A glutamate stands out at this binding site, reaching from a strand of the target to hydrogen-bond with the binder's backbone. The target is an ACT domain-containing protein from Azospirillum, and the binder is a nanobody. All structures and outcomes here are computed, not measured.

Target sequence: MSTLLNTVSTAATPMSAPDARPTAPGRQVAFSLLADADPGTLPRILELVAKRGHVPLSLRSDCIGDSLAIEMKVGDLPQAETDHICRCLSQIPMVARVTVTDVTADSAALLAAAE

Starting nanobody: EVQLVESGGGLVQPGGSLRLSCAASGRSILDYVLAWYRQAPGKGRELVAGIYGFFLTAYADSVKGRFTISRDNAKNTLYLQMNSLRPEDTAVYYCAAREPRNGKIVRLGEPYFDYWGQGTLVTVSS

Predicted complex (target, then binder):
């Protein structure tokens, strides 16, 4: 089990308190949400992300018929936090679908290597 | 299940332009990772461009700045605008779609897509 407890020098558990939470520097993910075009939809999504301590690197929302296509990028996000946020967003009643995409800078290298 | 049909291929001179279309039926293309692949004679299939999510696109280095992938959700159609065409762009172009795996990371360039069109030939020659 790999932890950061030894370097943080607290007497508490290694994963206690938000300031000890693991990060993944440079790892960017995009959350793509299809949701109801309700005035409360976007604020509710953003509140959830803010409560997890994240500021989106970018956010775009377009209306498509009676739906919103919402896409936000979040940086320095480890896999476990990505999975958790995805689950929480999927539970919002106005949200019909959540897709997660790895958009780290290496995406261009992945395309060049695909043969 | 989605069905994909490409069109718009043809013969064009170097420096010319073409727009490929991939009409989808059965399901909305908003539900899929979408890509264009190409296969030149005697070569393996290669990824040209892809869309993941709603607004995120990626391109092979060989086509960046010349090709633009896009989609029209109302027409359920994927496009590839190809400009400044070169003889090395000669290939059969394929439209491909893959369902995103719920709760899992989607990456372009993975080796398999679930749904493929039949392809449309693009020939760039003098």

Numbering is sequential along each chain, with no antibody scheme. The glutamate is target Glu71, which meets Phe54, Phe55 and Leu56 of the binder's CDR2 loop, while CDR3 runs alongside target Thr99 to Asp102. Each step mutates the current lead, initially the starting nanobody, and is compared with it.

## Step 1: Position 54

What does F54S do in CDR2?

Result: The variant is predicted to bind far worse. Binder Phe54 rests against target Ser32, Leu33, Leu34 and Ala69, and with serine no reliable binding arrangement emerges. A small polar side chain probably cannot cover this largely nonpolar patch.

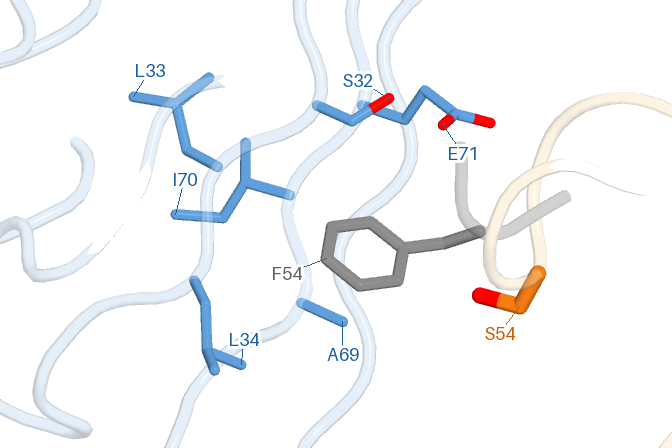
F54S laid onto the earlier pose, with the old side chain gray, the new one orange and target residues, including Leu34 and Ala69, blue. Here and below, any dashes link polar atoms that lie close in one sampled model; the text follows the consensus of the predictions, so the two can differ.

## Step 2: Positions 31 and 52

How does D31W+Y52D, spanning CDR1 and CDR2, fare?

Result: Predicted binding is greatly reduced. In the lead, Asp31 forms a salt bridge with target Arg97, and Tyr52 lies against target Thr101 and Val103. The variant cannot be placed with confidence, and either mutation could be responsible.

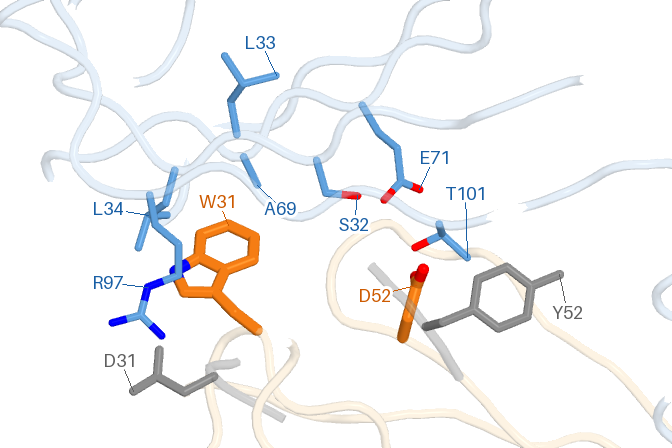
D31W+Y52D laid onto the earlier pose, with target Glu71, Arg97 and Thr101.

## Step 3: Position 104

What follows from K104E, a charge reversal in CDR3?

Result: This design is predicted to bind far better and becomes the current lead. Lysine and glutamate alike only graze target Val100, so direct contacts do not explain the gain. The pose shifts, bringing binder Leu56 onto target Thr101, while binder Leu108 replaces Tyr52 against target Val103.

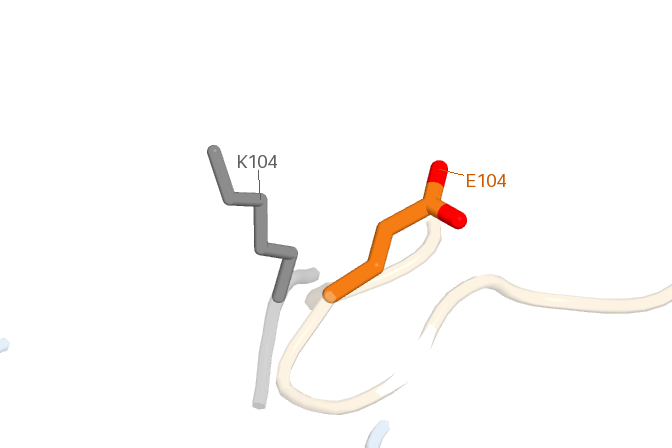
K104E, with no target residue near enough to draw.

## Step 4: Positions 53 and 54

What happens with G53S+F54S in CDR2?

Result: The pair is predicted to be highly damaging. Binder Gly53 only brushes target Ser32, Glu71 and Thr101, and the variant has no dependable pose. Losing the Phe54 ring may be explanation enough, given step 1.

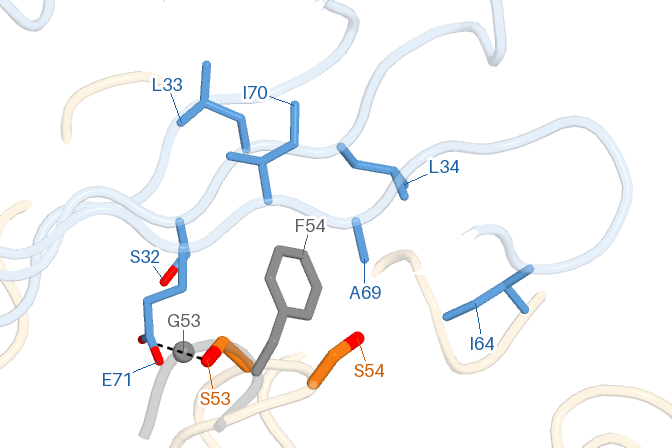
G53S+F54S beside target Ser32, Leu34, Ala69 and Glu71.

## Step 5: Positions 105 and 111

How does CDR3 respond to I105R+P111E?

Result: Predicted binding is reduced. Binder Ile105 touches target Thr82, Val100 and Asp102, whereas arginine touches Asp102 and Ser107 in a shifted pose. Neither residue at binder position 111 makes lasting contact. Binder Phe54 also leaves target Leu34, so lost nonpolar packing may contribute.

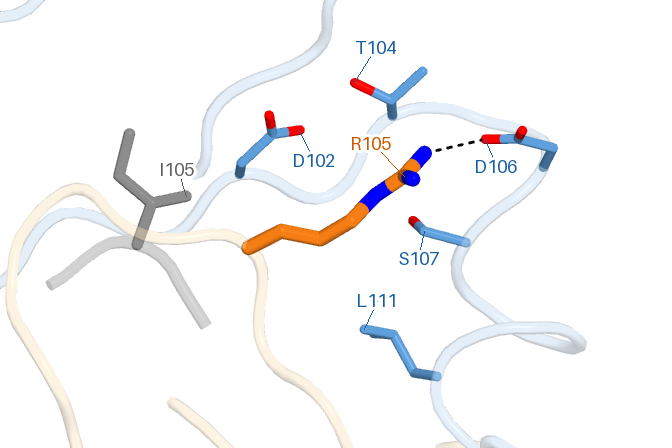
I105R, with the old binder laid onto the new pose, near target Asp102 and Ser107.

## Step 6: Positions 54 and 56

What if F54L+L56F swaps two CDR2 side chains?

Result: The swapped design is predicted to bind much worse. Both positions keep their backbone hydrogen bonds to target Glu71, but Leu54 misses target Leu33. Where binder Leu56 covers target Ala30, Glu71, Thr101 and Val103, Phe56 packs only against Val103. Shape seems to matter beyond hydrophobicity alone.

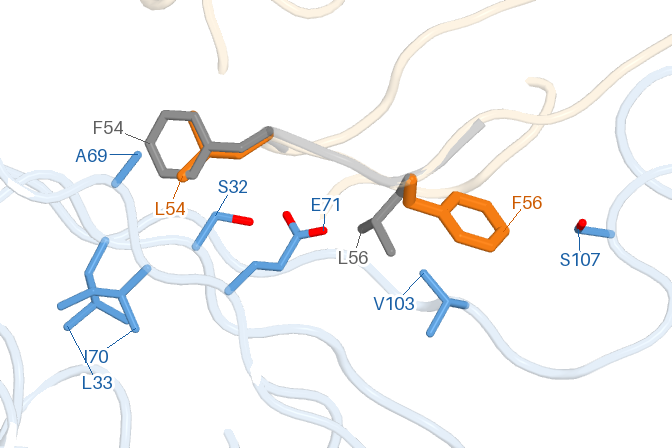
F54L+L56F with target Ser32, Leu33, Ala69, Glu71 and Val103.

## Step 7: Positions 55 and 106

What is the effect of F55A+V106M, in CDR2 and CDR3?

Result: The combination is predicted to be damaging. Ala55 still reaches target Arg60 but lacks the ring's packing against Asp62 and Glu71. Met106 adds contact with target Thr99 and Thr101, yet loses valine's backbone bond to Asp102. Either loss could matter.

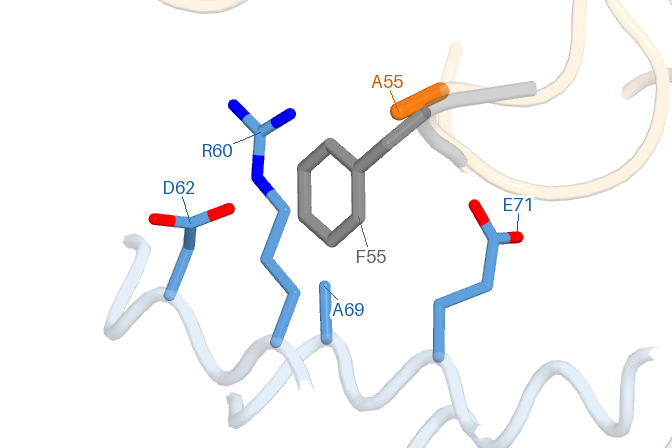
F55A facing target Arg60, Asp62, Ala69 and Glu71.

## Step 8: Position 54

How does F54P play out in CDR2?

Result: Predicted binding is sharply reduced. Proline retains contact with target Ser32 and Ala69 but not Leu33 or Leu34. It has no backbone NH to donate, which likely explains the vanished hydrogen bond to target Glu71. Binder Leu56 also stops packing against target Ala30 and Glu71.

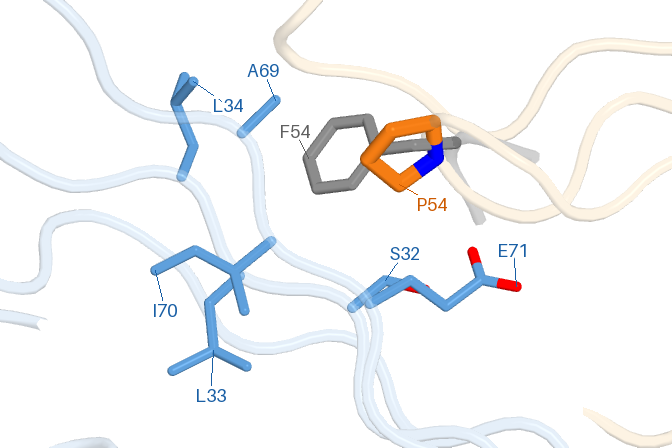
F54P beside target Ser32, Leu33, Leu34, Ala69 and Glu71.

## Step 9: Position 52

What does Y52L change in CDR2?

Result: The mutation is predicted to be tolerated, with about the same binding, and is not kept. Leucine preserves tyrosine's contact with target Thr101 and adds Leu110, suggesting that a ring is unnecessary here. Gains and losses elsewhere in the shifted pose may cancel.

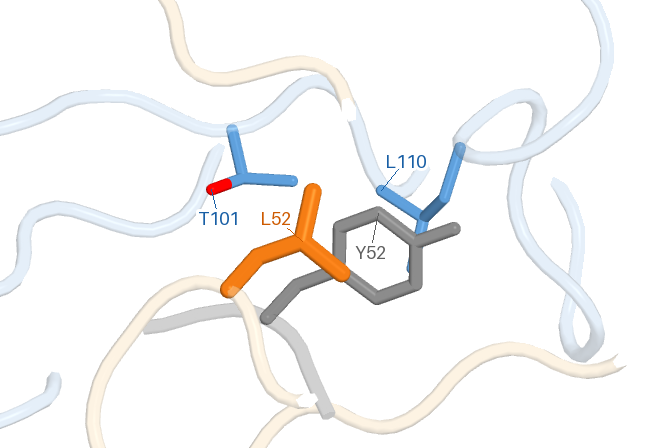
Y52L with target Thr101 and Leu110.

## Step 10: Positions 31 and 55

What comes of placing tyrosines in CDR1 and CDR2 with D31Y+F55Y?

Result: Predicted binding is improved, and both mutations enter the current lead. Tyr31 trades the salt bridge with target Arg97 for packing against it, while Tyr55 adds a hydrogen bond to target Asp62. Binder Pro100 and Asn102 gain hydrogen bonds to target Arg97 and Val98, respectively. Neither mutation can be credited alone.

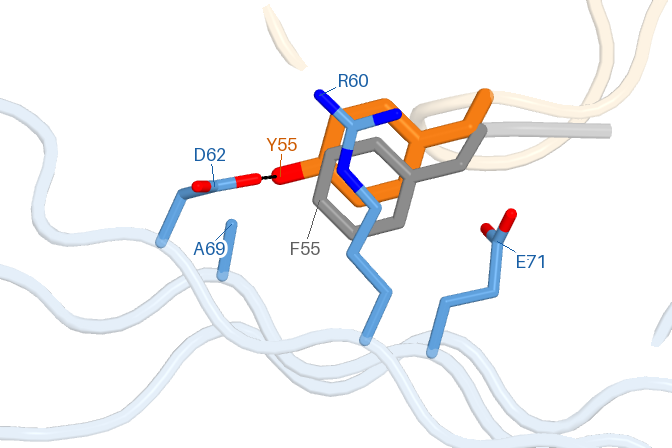
F55Y among target Arg60, Asp62, Ala69 and Glu71.

## Step 11: Positions 54 and 103

How does F54Y+G103F, in CDR2 and CDR3, compare?

Result: It is predicted to bind far worse. Tyr54 hydrogen-bonds to the backbone of target Leu33 but loses Leu34. Phe103 reaches target Cys86 and Arg87, giving up glycine's backbone bond to Val98. The added hydroxyl, the disturbed backbone pairing or both may be costly.

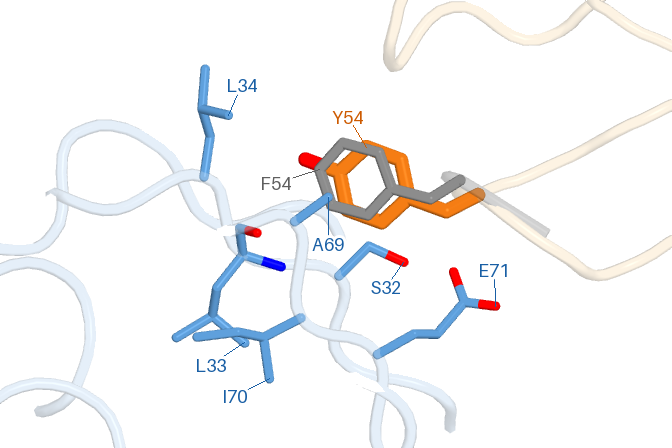
F54Y near target Leu33, Leu34, Ile70 and Glu71.

## Step 12: Positions 52 and 101

What does Y52F+R101P do across CDR2 and CDR3?

Result: Together they are predicted to be damaging. Phe52 only skims target Thr101, where tyrosine packs, and binder position 101 stays marginal to target Arg97 and Val98. Binder Glu104 and Val106 lose backbone bonds to target Val100 and Asp102, respectively. Proline may reshape CDR3, though its effect is not isolated.

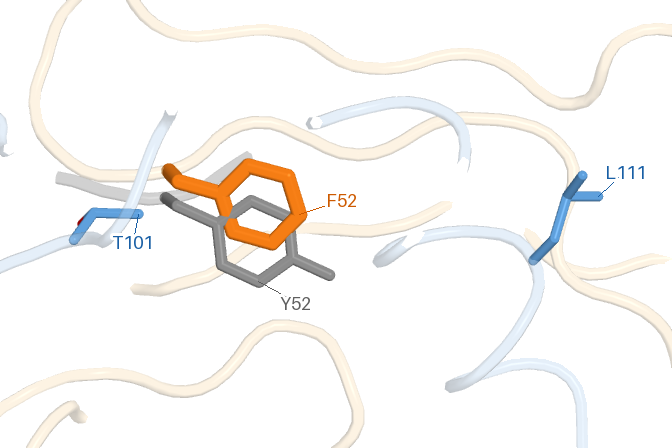
Y52F with target Thr101 and Leu111.

## Step 13: Positions 52 and 55

What happens when CDR2 takes Y52P+Y55F?

Result: The pair is predicted to be advantageous and is carried forward. Pro52 keeps the contact with target Thr101, and the restored Phe55 exchanges the hydrogen bond to target Asp62 for packing against Ala69. Binder Asn102 gains a hydrogen bond to target Ser90. Proline might steady the loop, but the two mutations are tested together.

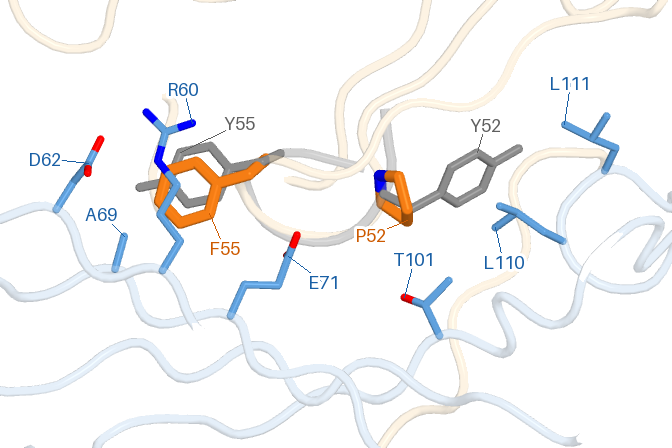
Y52P+Y55F with target Arg60, Asp62, Ala69, Glu71 and Thr101.

## Step 14: Positions 58 and 103

How does A58I+G103D, enlarging residues in CDR2 and CDR3, fare?

Result: Predicted binding is essentially unchanged, so the current lead stays. Ile58 extends alanine's contact with target Leu110 to Leu111. Asp103 keeps the backbone bond to target Val98, touches Cys86 and hydrogen-bonds to Ser90. These extra contacts bring no evident benefit.

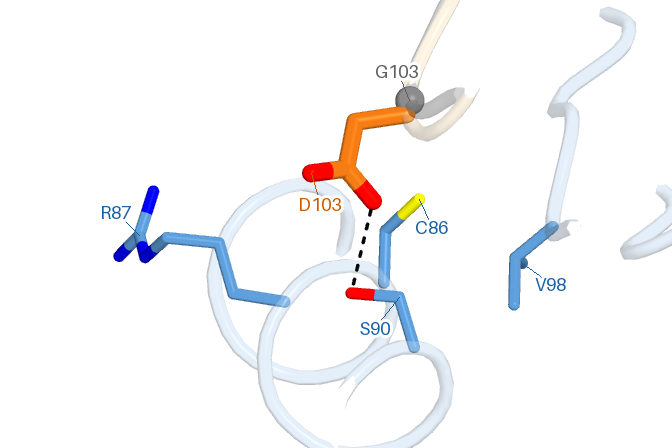
G103D beside target Cys86, Arg87, Ser90 and Val98.

## Step 15: Positions 104 and 107

What if E104S+R107Y removes two charges from CDR3?

Result: The change is predicted to be tolerated, without clear gain, and is not kept. Ser104 holds the same backbone bond to target Val100, so a negative charge seems dispensable, at least in this pairing. Binder Arg107 hardly reaches target Leu110 and Ala112, and tyrosine finds no consistent partner.

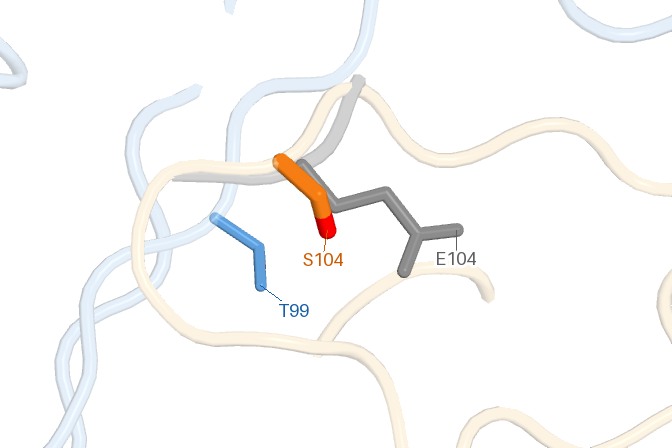
E104S near target Thr99.

## What the predictions favor

The best design comes from step 13. It differs from the start by D31Y+Y52P+K104E and is predicted to bind far better, with a confidently modelled interface.

Final nanobody: EVQLVESGGGLVQPGGSLRLSCAASGRSILYYVLAWYRQAPGKGRELVAGIPGFFLTAYADSVKGRFTISRDNAKNTLYLQMNSLRPEDTAVYYCAAREPRNGEIVRLGEPYFDYWGQGTLVTVSS

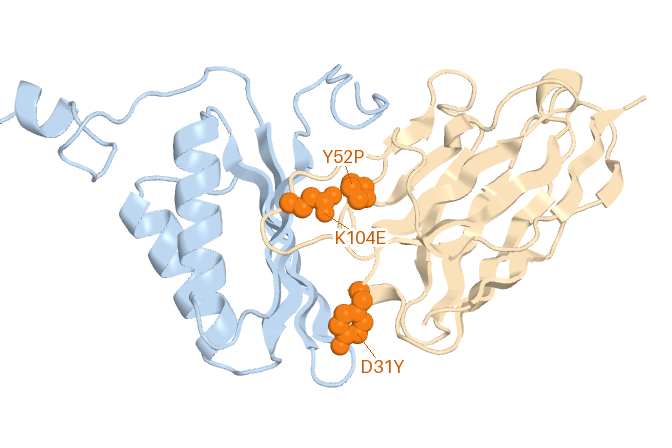
The whole final complex, with the target pale blue, the binder pale orange and side chains that differ from the start as orange spheres.

The predictions favor a hydrophobic CDR2 whose backbone at positions 54 to 56 hydrogen-bonds to target Glu71. They prefer phenylalanine at 54, covering target Ser32 to Leu34 and Ala69. The leading designs also keep an aromatic ring at 55, against target Arg60 and Asp62, and leucine at 56. Position 52 accepts tyrosine, leucine or proline against target Thr101, and tyrosine can replace the salt-bridging aspartate at 31.

In CDR3, they favor backbone pairing of binder positions 103, 104 and 106 with target Val98 and Val100, supported by hydrogen bonds from binder Asn102. Glycine or aspartate fits at 103. At 104, glutamate is strongly preferred to lysine, and serine also appears acceptable.

They argue most clearly against replacing Phe54. With less certainty, because the mutations come in pairs, they also disfavor shrinking 55, placing a charge at 52 or 105, and changes that break CDR3's backbone pairing with target Val98 and Val100.